The target is a DUF1569 domain-containing protein from Sphingobacteriaceae.

Target sequence: MIQRKSFFTIELWNSFLAMIRYFPRVFIAKRVRGRDFYSTNTYHNFKRRVTSLRPSEPALWGKMDVAQMLLHINLSMGSGQGYYFLPDESNFLSKTIIKWMIIGLYSEQPKGLQLPISMAIKSNTYCDFEFEKERFLEILEKATMSTNFGKWTPHSYFGKLSASEWGKLCLVHIDYHLKQFGC

Starting binder: DIKFLERLLKITEKALKEKKEGKIKNGSRAIYIFPDGKGEVNQDDDFSIETFEKIIEEIKKRLKEAKQ

Co-folded model of the target and the binder:
Amino acid sequence: MIQRKSFFTIELWNSFLAMIRYFPRVFIAKRVRGRDFYSTNTYHNFKRRVTSLRPSEPALWGKMDVAQMLLHINLSMGSGQGYYFLPDESNFLSKTIIKWMIIGLYSEQPKGLQLPISMAIKSNTYCDFEFEKERFLEILEKATMSTNFGKWTPHSYFGKLSASEWGKLCLVHIDYHLKQFGC
Amino acid sequence: DIKFLERLLKITEKALKEKKEGKIKNGSRAIYIFPDGKGEVNQDDDFSIETFEKIIEEIKKRLKEAKQ
């Protein structure tokens, strides 16, 4: 009743503040096109960056270690491809206004943005770096070389996404977390 | 995917070993991965040894089914 509700409220407030702080960057940030995700160049770019990560790489911000970050990405990207079933945590606002702002309007993920979703990784979550890295490369290869555009399952928070919206989300989200660890 | 399930079994057995050795102090997480590619996320604060053993048994069952 109980700690989960108050925890979500704090996350929403922190996310709101992050969106406000990063709003001016909407007007100067480099545009990200979702269709650019679906290319061999994108696959090799992210593969090169991920293979440069060390198992004990320190985060530049946030609380996850590098293996937990890879797990977080694998859950996000993999859920869209049907590898993971995540609970439906969407509502009217998340499927409309919030989706439009985060995926449509912004071209970078604000530091401090936290969505109230099951992809949030607890600090004591066990992760194996090599397992998650290998899983990431497998999922990334299939996602960037997909011949089934638009066949992805709904996002647990944003609902149904077009191929372009999925591509933009993946581009922005993966880039954010790799930079989080200096890559 | 048989190779994925084999890798998942391996790291889950490693996590159980580390739990028994006291290297995992609080809570652990397991993602249940089914052969159809879907799984349920479970981030409990503290998986018991019994819970780890049940997860390993389920992975082994699914490997047996996938190899048929």

No binding was measured; every structure and effect described here was computed.

The first step changed the binder's leucine 8 to glutamine, in helix 1, and arginine 29 to glycine, in a loop. The starting design, our initial reference, had no reliable pose from which to read contacts. The predicted verdict was reduced binding. The variant had no settled pose either, so contacts offered no explanation.

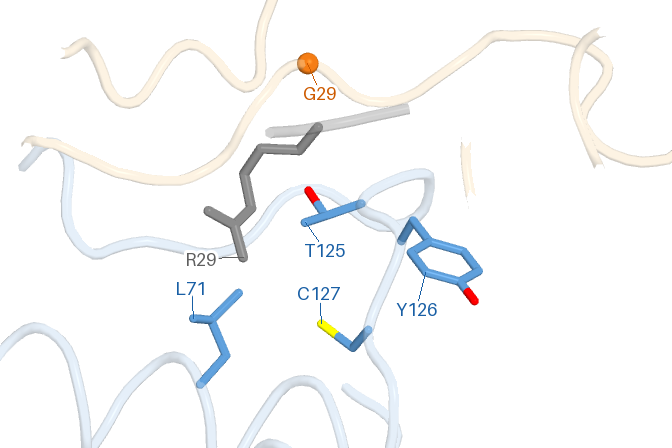
Arginine 29 to glycine near target Thr125 and Tyr126, with the old side chain gray, the new one orange and target residues blue. In every panel, a dashed line is a polar contact in that particular model; the text counts only contacts that most of the models share.

Step 2 changed isoleucine 31 to tryptophan in strand 1, again with no known contacts. With it in place, the binder appeared to match the reference in predicted affinity. The indole lay against target Leu71, but the substitution was not kept.

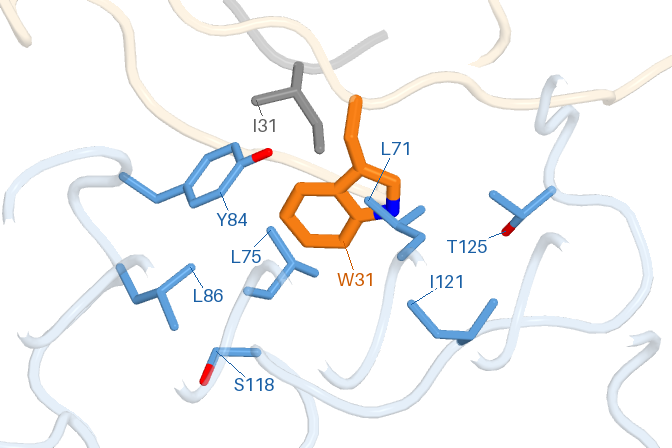
Isoleucine 31 to tryptophan, with target Leu71, Leu75 and Tyr84.

Consider next glutamine 43 to asparagine, which shortened a strand 2 side chain whose partners were still undefined. It tended to worsen predicted binding. The pose remained uncertain, leaving the cause open.

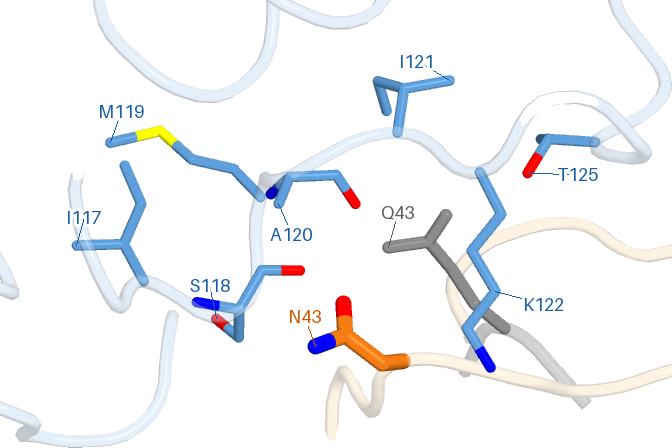
Glutamine 43 to asparagine, with target Ala120, Lys122 and Thr125.

Step 4 took proline 35 to lysine in strand 1, also without established contacts. Predicted affinity was far higher, and this variant became the reference. The binder now had a defined pose, although Lys35 itself made no consistent contact with the target. Proline lacks a backbone NH and restricts the chain, so replacing it may have let the strand take a more suitable shape.

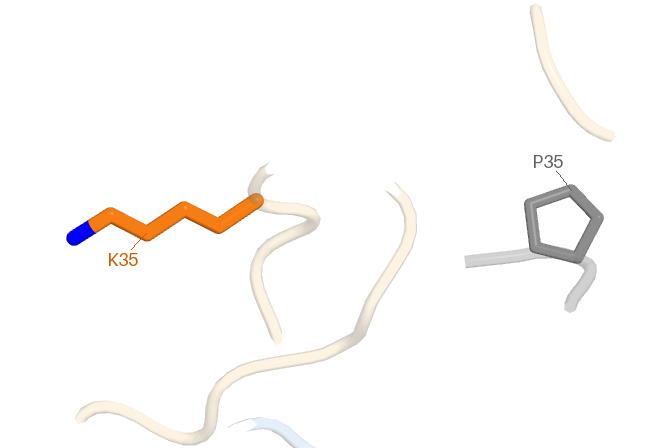
Proline 35 to lysine, with the earlier binder laid onto the variant's pose and no target residue near enough to draw.

Step 5 changed arginine 7 to histidine in helix 1. Arg7 had rested on target Phe131 and Glu134 and formed a salt bridge with Glu138. The verdict was a large drop in predicted binding. The pose became unreliable, perhaps because the shorter, mostly neutral histidine could not maintain the salt bridge on which this reference may have depended.

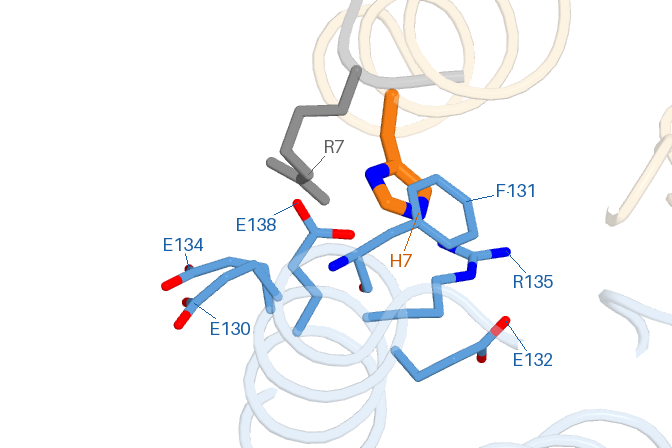
Arginine 7 to histidine, laid onto the earlier pose, with target Phe131, Glu134 and Glu138.

Step 6 paired arginine 29 to phenylalanine with tyrosine 32 to tryptophan. Arg29 had leaned on target Tyr126, and Tyr32, in strand 1, on target Tyr84. With both in place, the binder was predicted to underperform the reference. Those contacts survived, Trp32 also reached target Phe131, and binder Arg7 and Lys38 added contacts, so the interface gave no obvious reason for the loss.

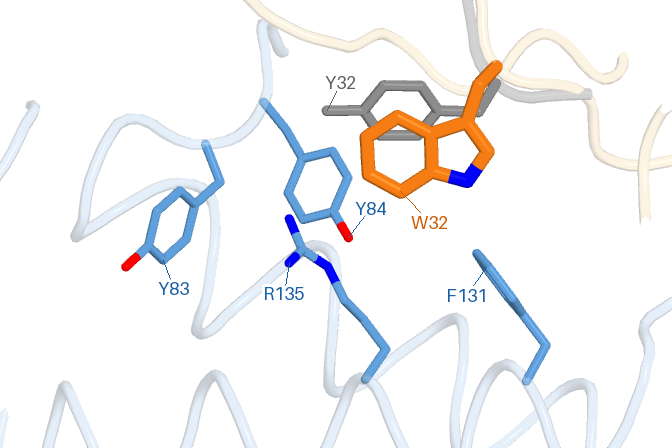
Tyrosine 32 to tryptophan, with target Tyr84 and Phe131.

Now consider phenylalanine 4 to tyrosine together with aspartate 44 to glutamate. Phe4, in helix 1, had packed against target Phe131 and Arg135, while the loop residue Asp44 formed a salt bridge with target Lys122. The pair tended to weaken modelled binding. Tyr4 kept both neighbours, but Glu44 had no lasting partner. Despite small gains elsewhere, binder Ala30 and Gln43 lost hydrogen bonds to the target backbone, and Val41 left target Leu71, suggesting that the binder had shifted.

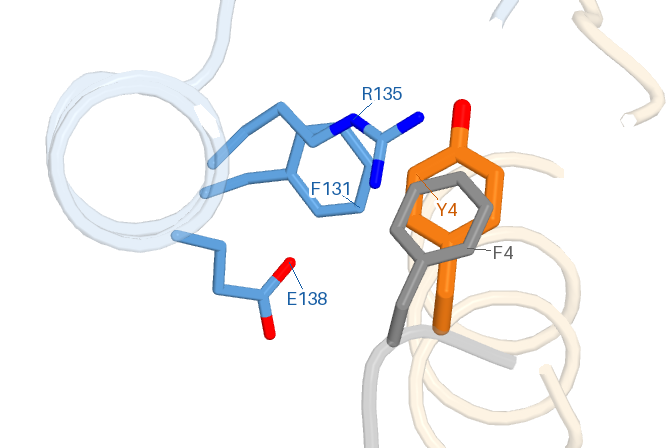
Phenylalanine 4 to tyrosine, with target Phe131, Arg135 and Glu138.

Step 8 changed arginine 7 to threonine and isoleucine 11 to phenylalanine. Both helix residues had touched target Phe131, with Arg7 also bridging to Glu138. Computed affinity was far lower than the reference's. Thr7 offered only a hydrogen bond to Glu138, while Phe11 spread across target Asp128, Glu130, Phe131 and Glu134. Binder Phe4 came off Phe131, and Gly39 lost its backbone bond to target Tyr83. The lost charge, the added bulk or both may have unseated the helix.

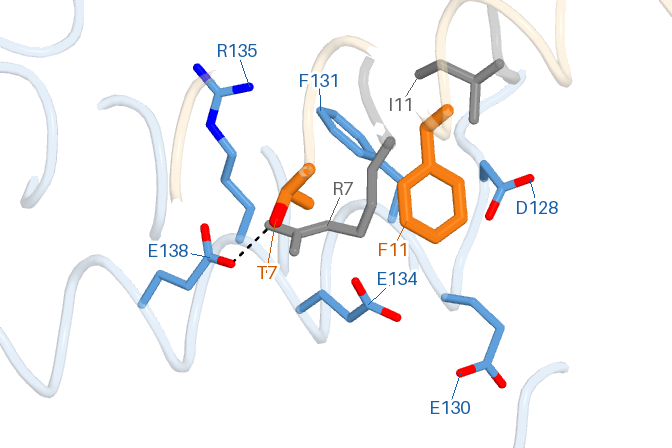
Arginine 7 to threonine and isoleucine 11 to phenylalanine, with target Asp128, Phe131, Glu134 and Glu138.

Step 9 combined phenylalanine 4 to tryptophan, against target Phe131 and Arg135, with lysine 38 to glutamate, in strand 2, where the lysine had only grazed target residues Gly82 to Phe85. The predicted verdict was sharply reduced binding. No dependable pose remained, and either the larger ring or the reversed charge could have been responsible.

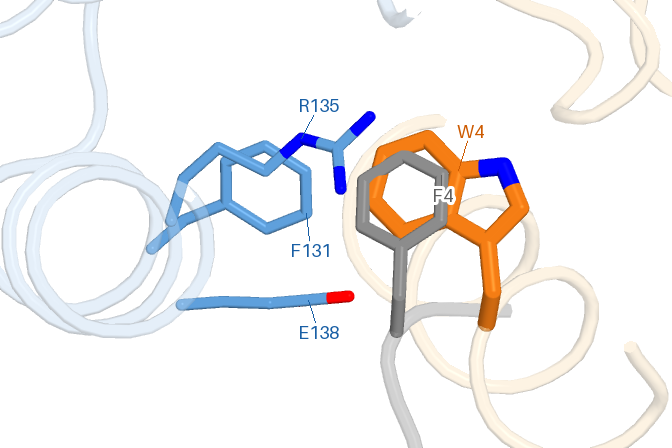
Phenylalanine 4 to tryptophan, with target Phe131 and Arg135.

Step 10 took phenylalanine 4 to tyrosine and arginine 7 to phenylalanine, altering two of the residues on target Phe131. With these in place, the binder appeared to fall far short of the reference in predicted affinity. It lost its defined pose, plausibly in part because a phenyl ring cannot pair with target Glu138.

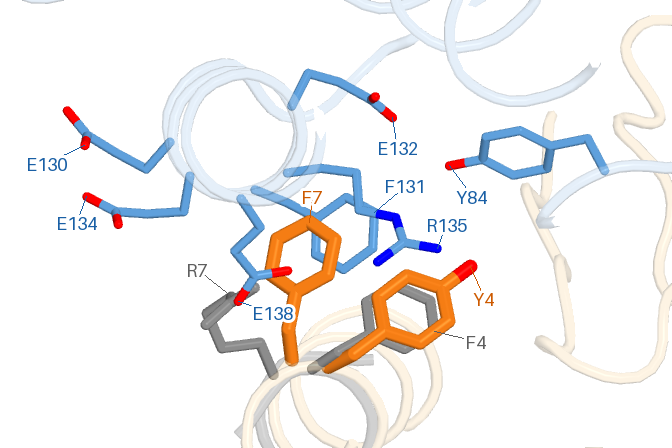
Phenylalanine 4 to tyrosine and arginine 7 to phenylalanine, laid onto the earlier pose, with target Phe131, Arg135 and Glu138.

Consider then phenylalanine 4 to methionine with tyrosine 32 to glutamate, replacing the rings that lay on target Phe131 and Tyr84, respectively. This greatly worsened predicted binding. The binder could no longer be placed with confidence, as might follow from giving up two aromatic contacts and setting a charge beside Tyr84.

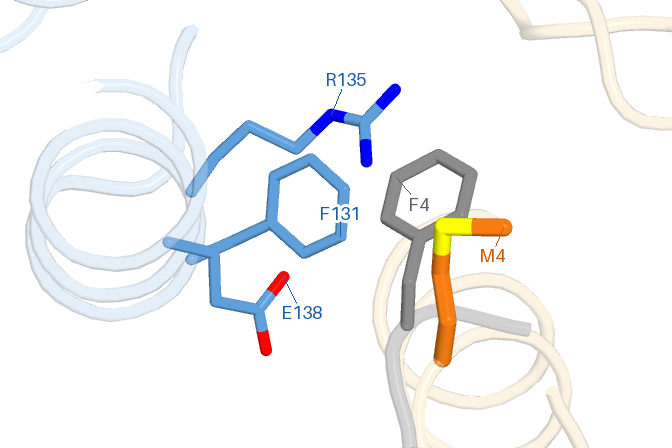
Phenylalanine 4 to methionine, with target Phe131 and Arg135.

Step 12 changed phenylalanine 4 to tyrosine alone, adding just a hydroxyl to the ring on target Phe131 and Arg135. Predicted affinity was far lower. Tyr4 retained that packing, yet binder Ala30 lost its backbone bond to target Tyr126, Val41 left target Leu71, and Gln43 lost its bond to the backbone of target Ala120. Accommodating the hydroxyl may have displaced the whole binder. Why the penalty was milder alongside Glu44 in step 7 was unclear.

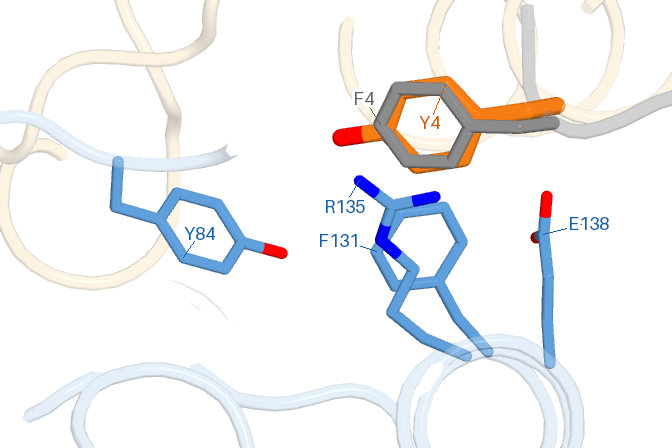
Phenylalanine 4 to tyrosine, with target Tyr84, Phe131 and Arg135.

Step 13 changed aspartate 1 to tyrosine and phenylalanine 4 to glycine. Asp1 had sat near the like charge of target Glu138, beside Phe4's patch on Phe131 and Arg135. The verdict was much weaker computed binding. No clear pose emerged. Glycine removes the packing and tends to destabilize helices, which may have outweighed any relief of repulsion.

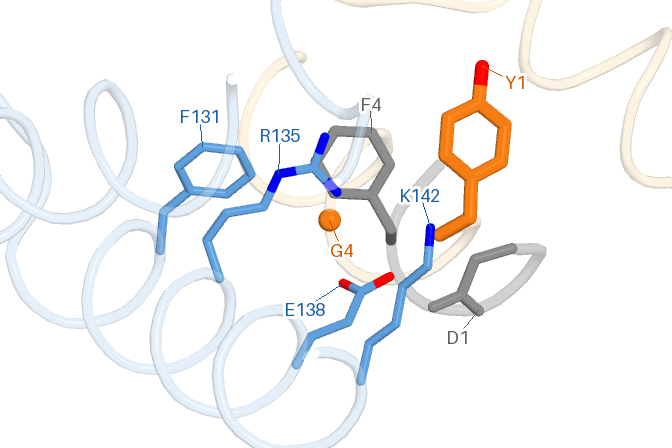
Aspartate 1 to tyrosine and phenylalanine 4 to glycine, with target Phe131, Arg135, Glu138 and Lys142.

Step 14 changed glycine 27 to arginine and aspartate 36 to glutamate, both loop positions without a regular target partner. With these in place, the binder was predicted to outbind the reference, and it took over that role. Arg27 lay against target Tyr126 and binder Lys38 settled onto target Tyr84, while Glu36 stayed free. Arginine stacks well on aromatic rings, a plausible source of the gain, though neither substitution was tried alone.

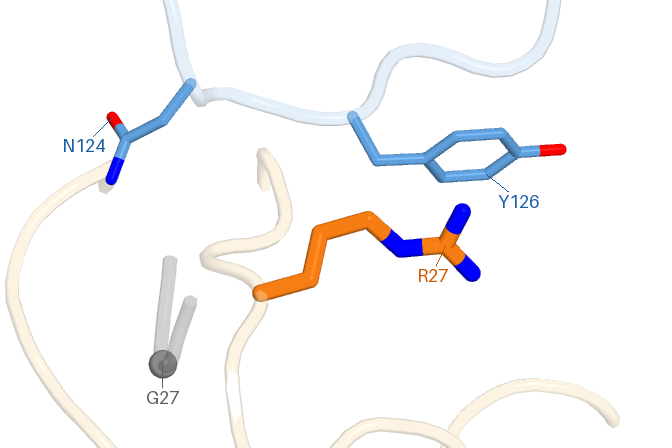
Glycine 27 to arginine, with target Asn124 and Tyr126.

Consider arginine 7 to histidine again, now with glycine 39 to proline. Arg7 still bridged to target Glu138, and Gly39, in strand 2, made backbone hydrogen bonds with target Tyr83 and Phe85. The pair left predicted binding about the same and was not kept. His7 retained the packing and hydrogen-bonded to target Glu134. Pro39 kept the bond to Phe85 and packed against Tyr83 and Tyr84, while binder Glu36 and Glu40 reached Phe85. These contacts, or the substitutions from step 14, may have cushioned the loss of the salt bridge.

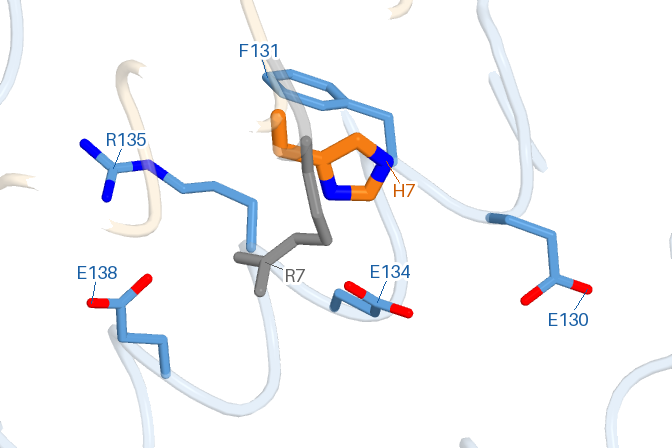
Arginine 7 to histidine, with target Phe131, Glu134 and Glu138.

Step 16 paired glycine 39 to proline, at that same backbone pairing, with glutamine 43 to histidine. Gln43 had hydrogen-bonded to target Thr125 and the backbone of Ala120 and Lys122, and touched Ile121. Predicted affinity was higher, and both substitutions were kept. Pro39 rested on target Tyr84 and retained the Phe85 bond, while His43 packed against Lys122 and Thr125, still bonding to the latter. Binder Arg27 gained a salt bridge with target Asp65 and contacts with Asn124 and Thr125. The added packing and firmer loop probably outweighed the losses, which included binder Asp44's bridge to Lys122, but the two substitutions' shares could not be separated.

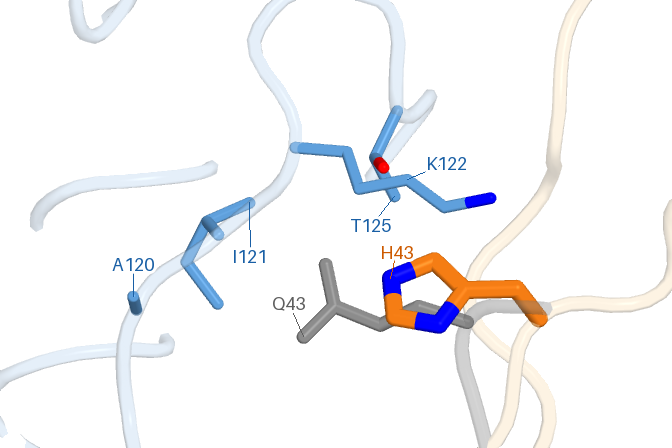
Glutamine 43 to histidine, with target Ala120, Ile121, Lys122 and Thr125.

This was the best design overall, carrying Arg27, Lys35, Glu36, Pro39 and His43. It had a confidently modelled interface and was predicted to bind far better than the start.

Final binder: DIKFLERLLKITEKALKEKKEGKIKNRSRAIYIFKEGKPEVNHDDDFSIETFEKIIEEIKKRLKEAKQ

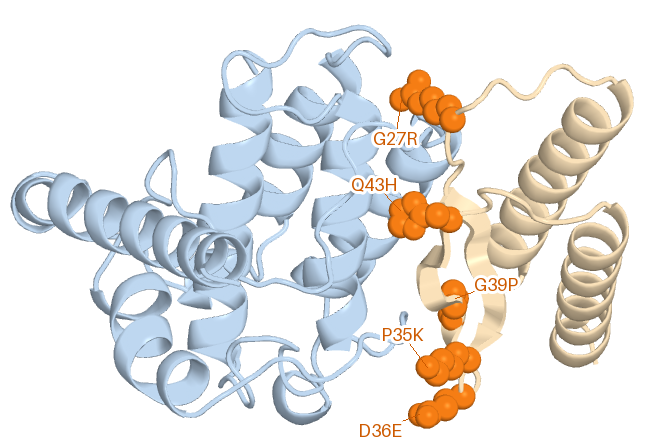
The final complex, with the target pale blue, the binder pale orange and the side chains that differ from the start as orange spheres.

The predictions favor a helix that covers target Phe131 with Phe4, Leu8 and Ile11, while Arg7 pairs with target Glu138. They also favor backbone pairing from binder Ser28 and Ala30 to target Tyr126, with a long, positive side chain at 27 reaching that ring and Asp65. Along the strands, the preferred design sets aromatic Tyr32 and compact Pro39 on target Tyr84, hydrophobic Val41 on Leu71 and Leu75, and hydrogen-bonding His43 at Thr125.

The models argue against proline at 35 and against replacing Phe4: even tyrosine was costly, and every variant altered there fared worse. Giving up the charge at 7 was tolerated only alongside other substitutions, and larger aromatics at 11, 29 and 32 brought no predicted benefit in the combinations tried.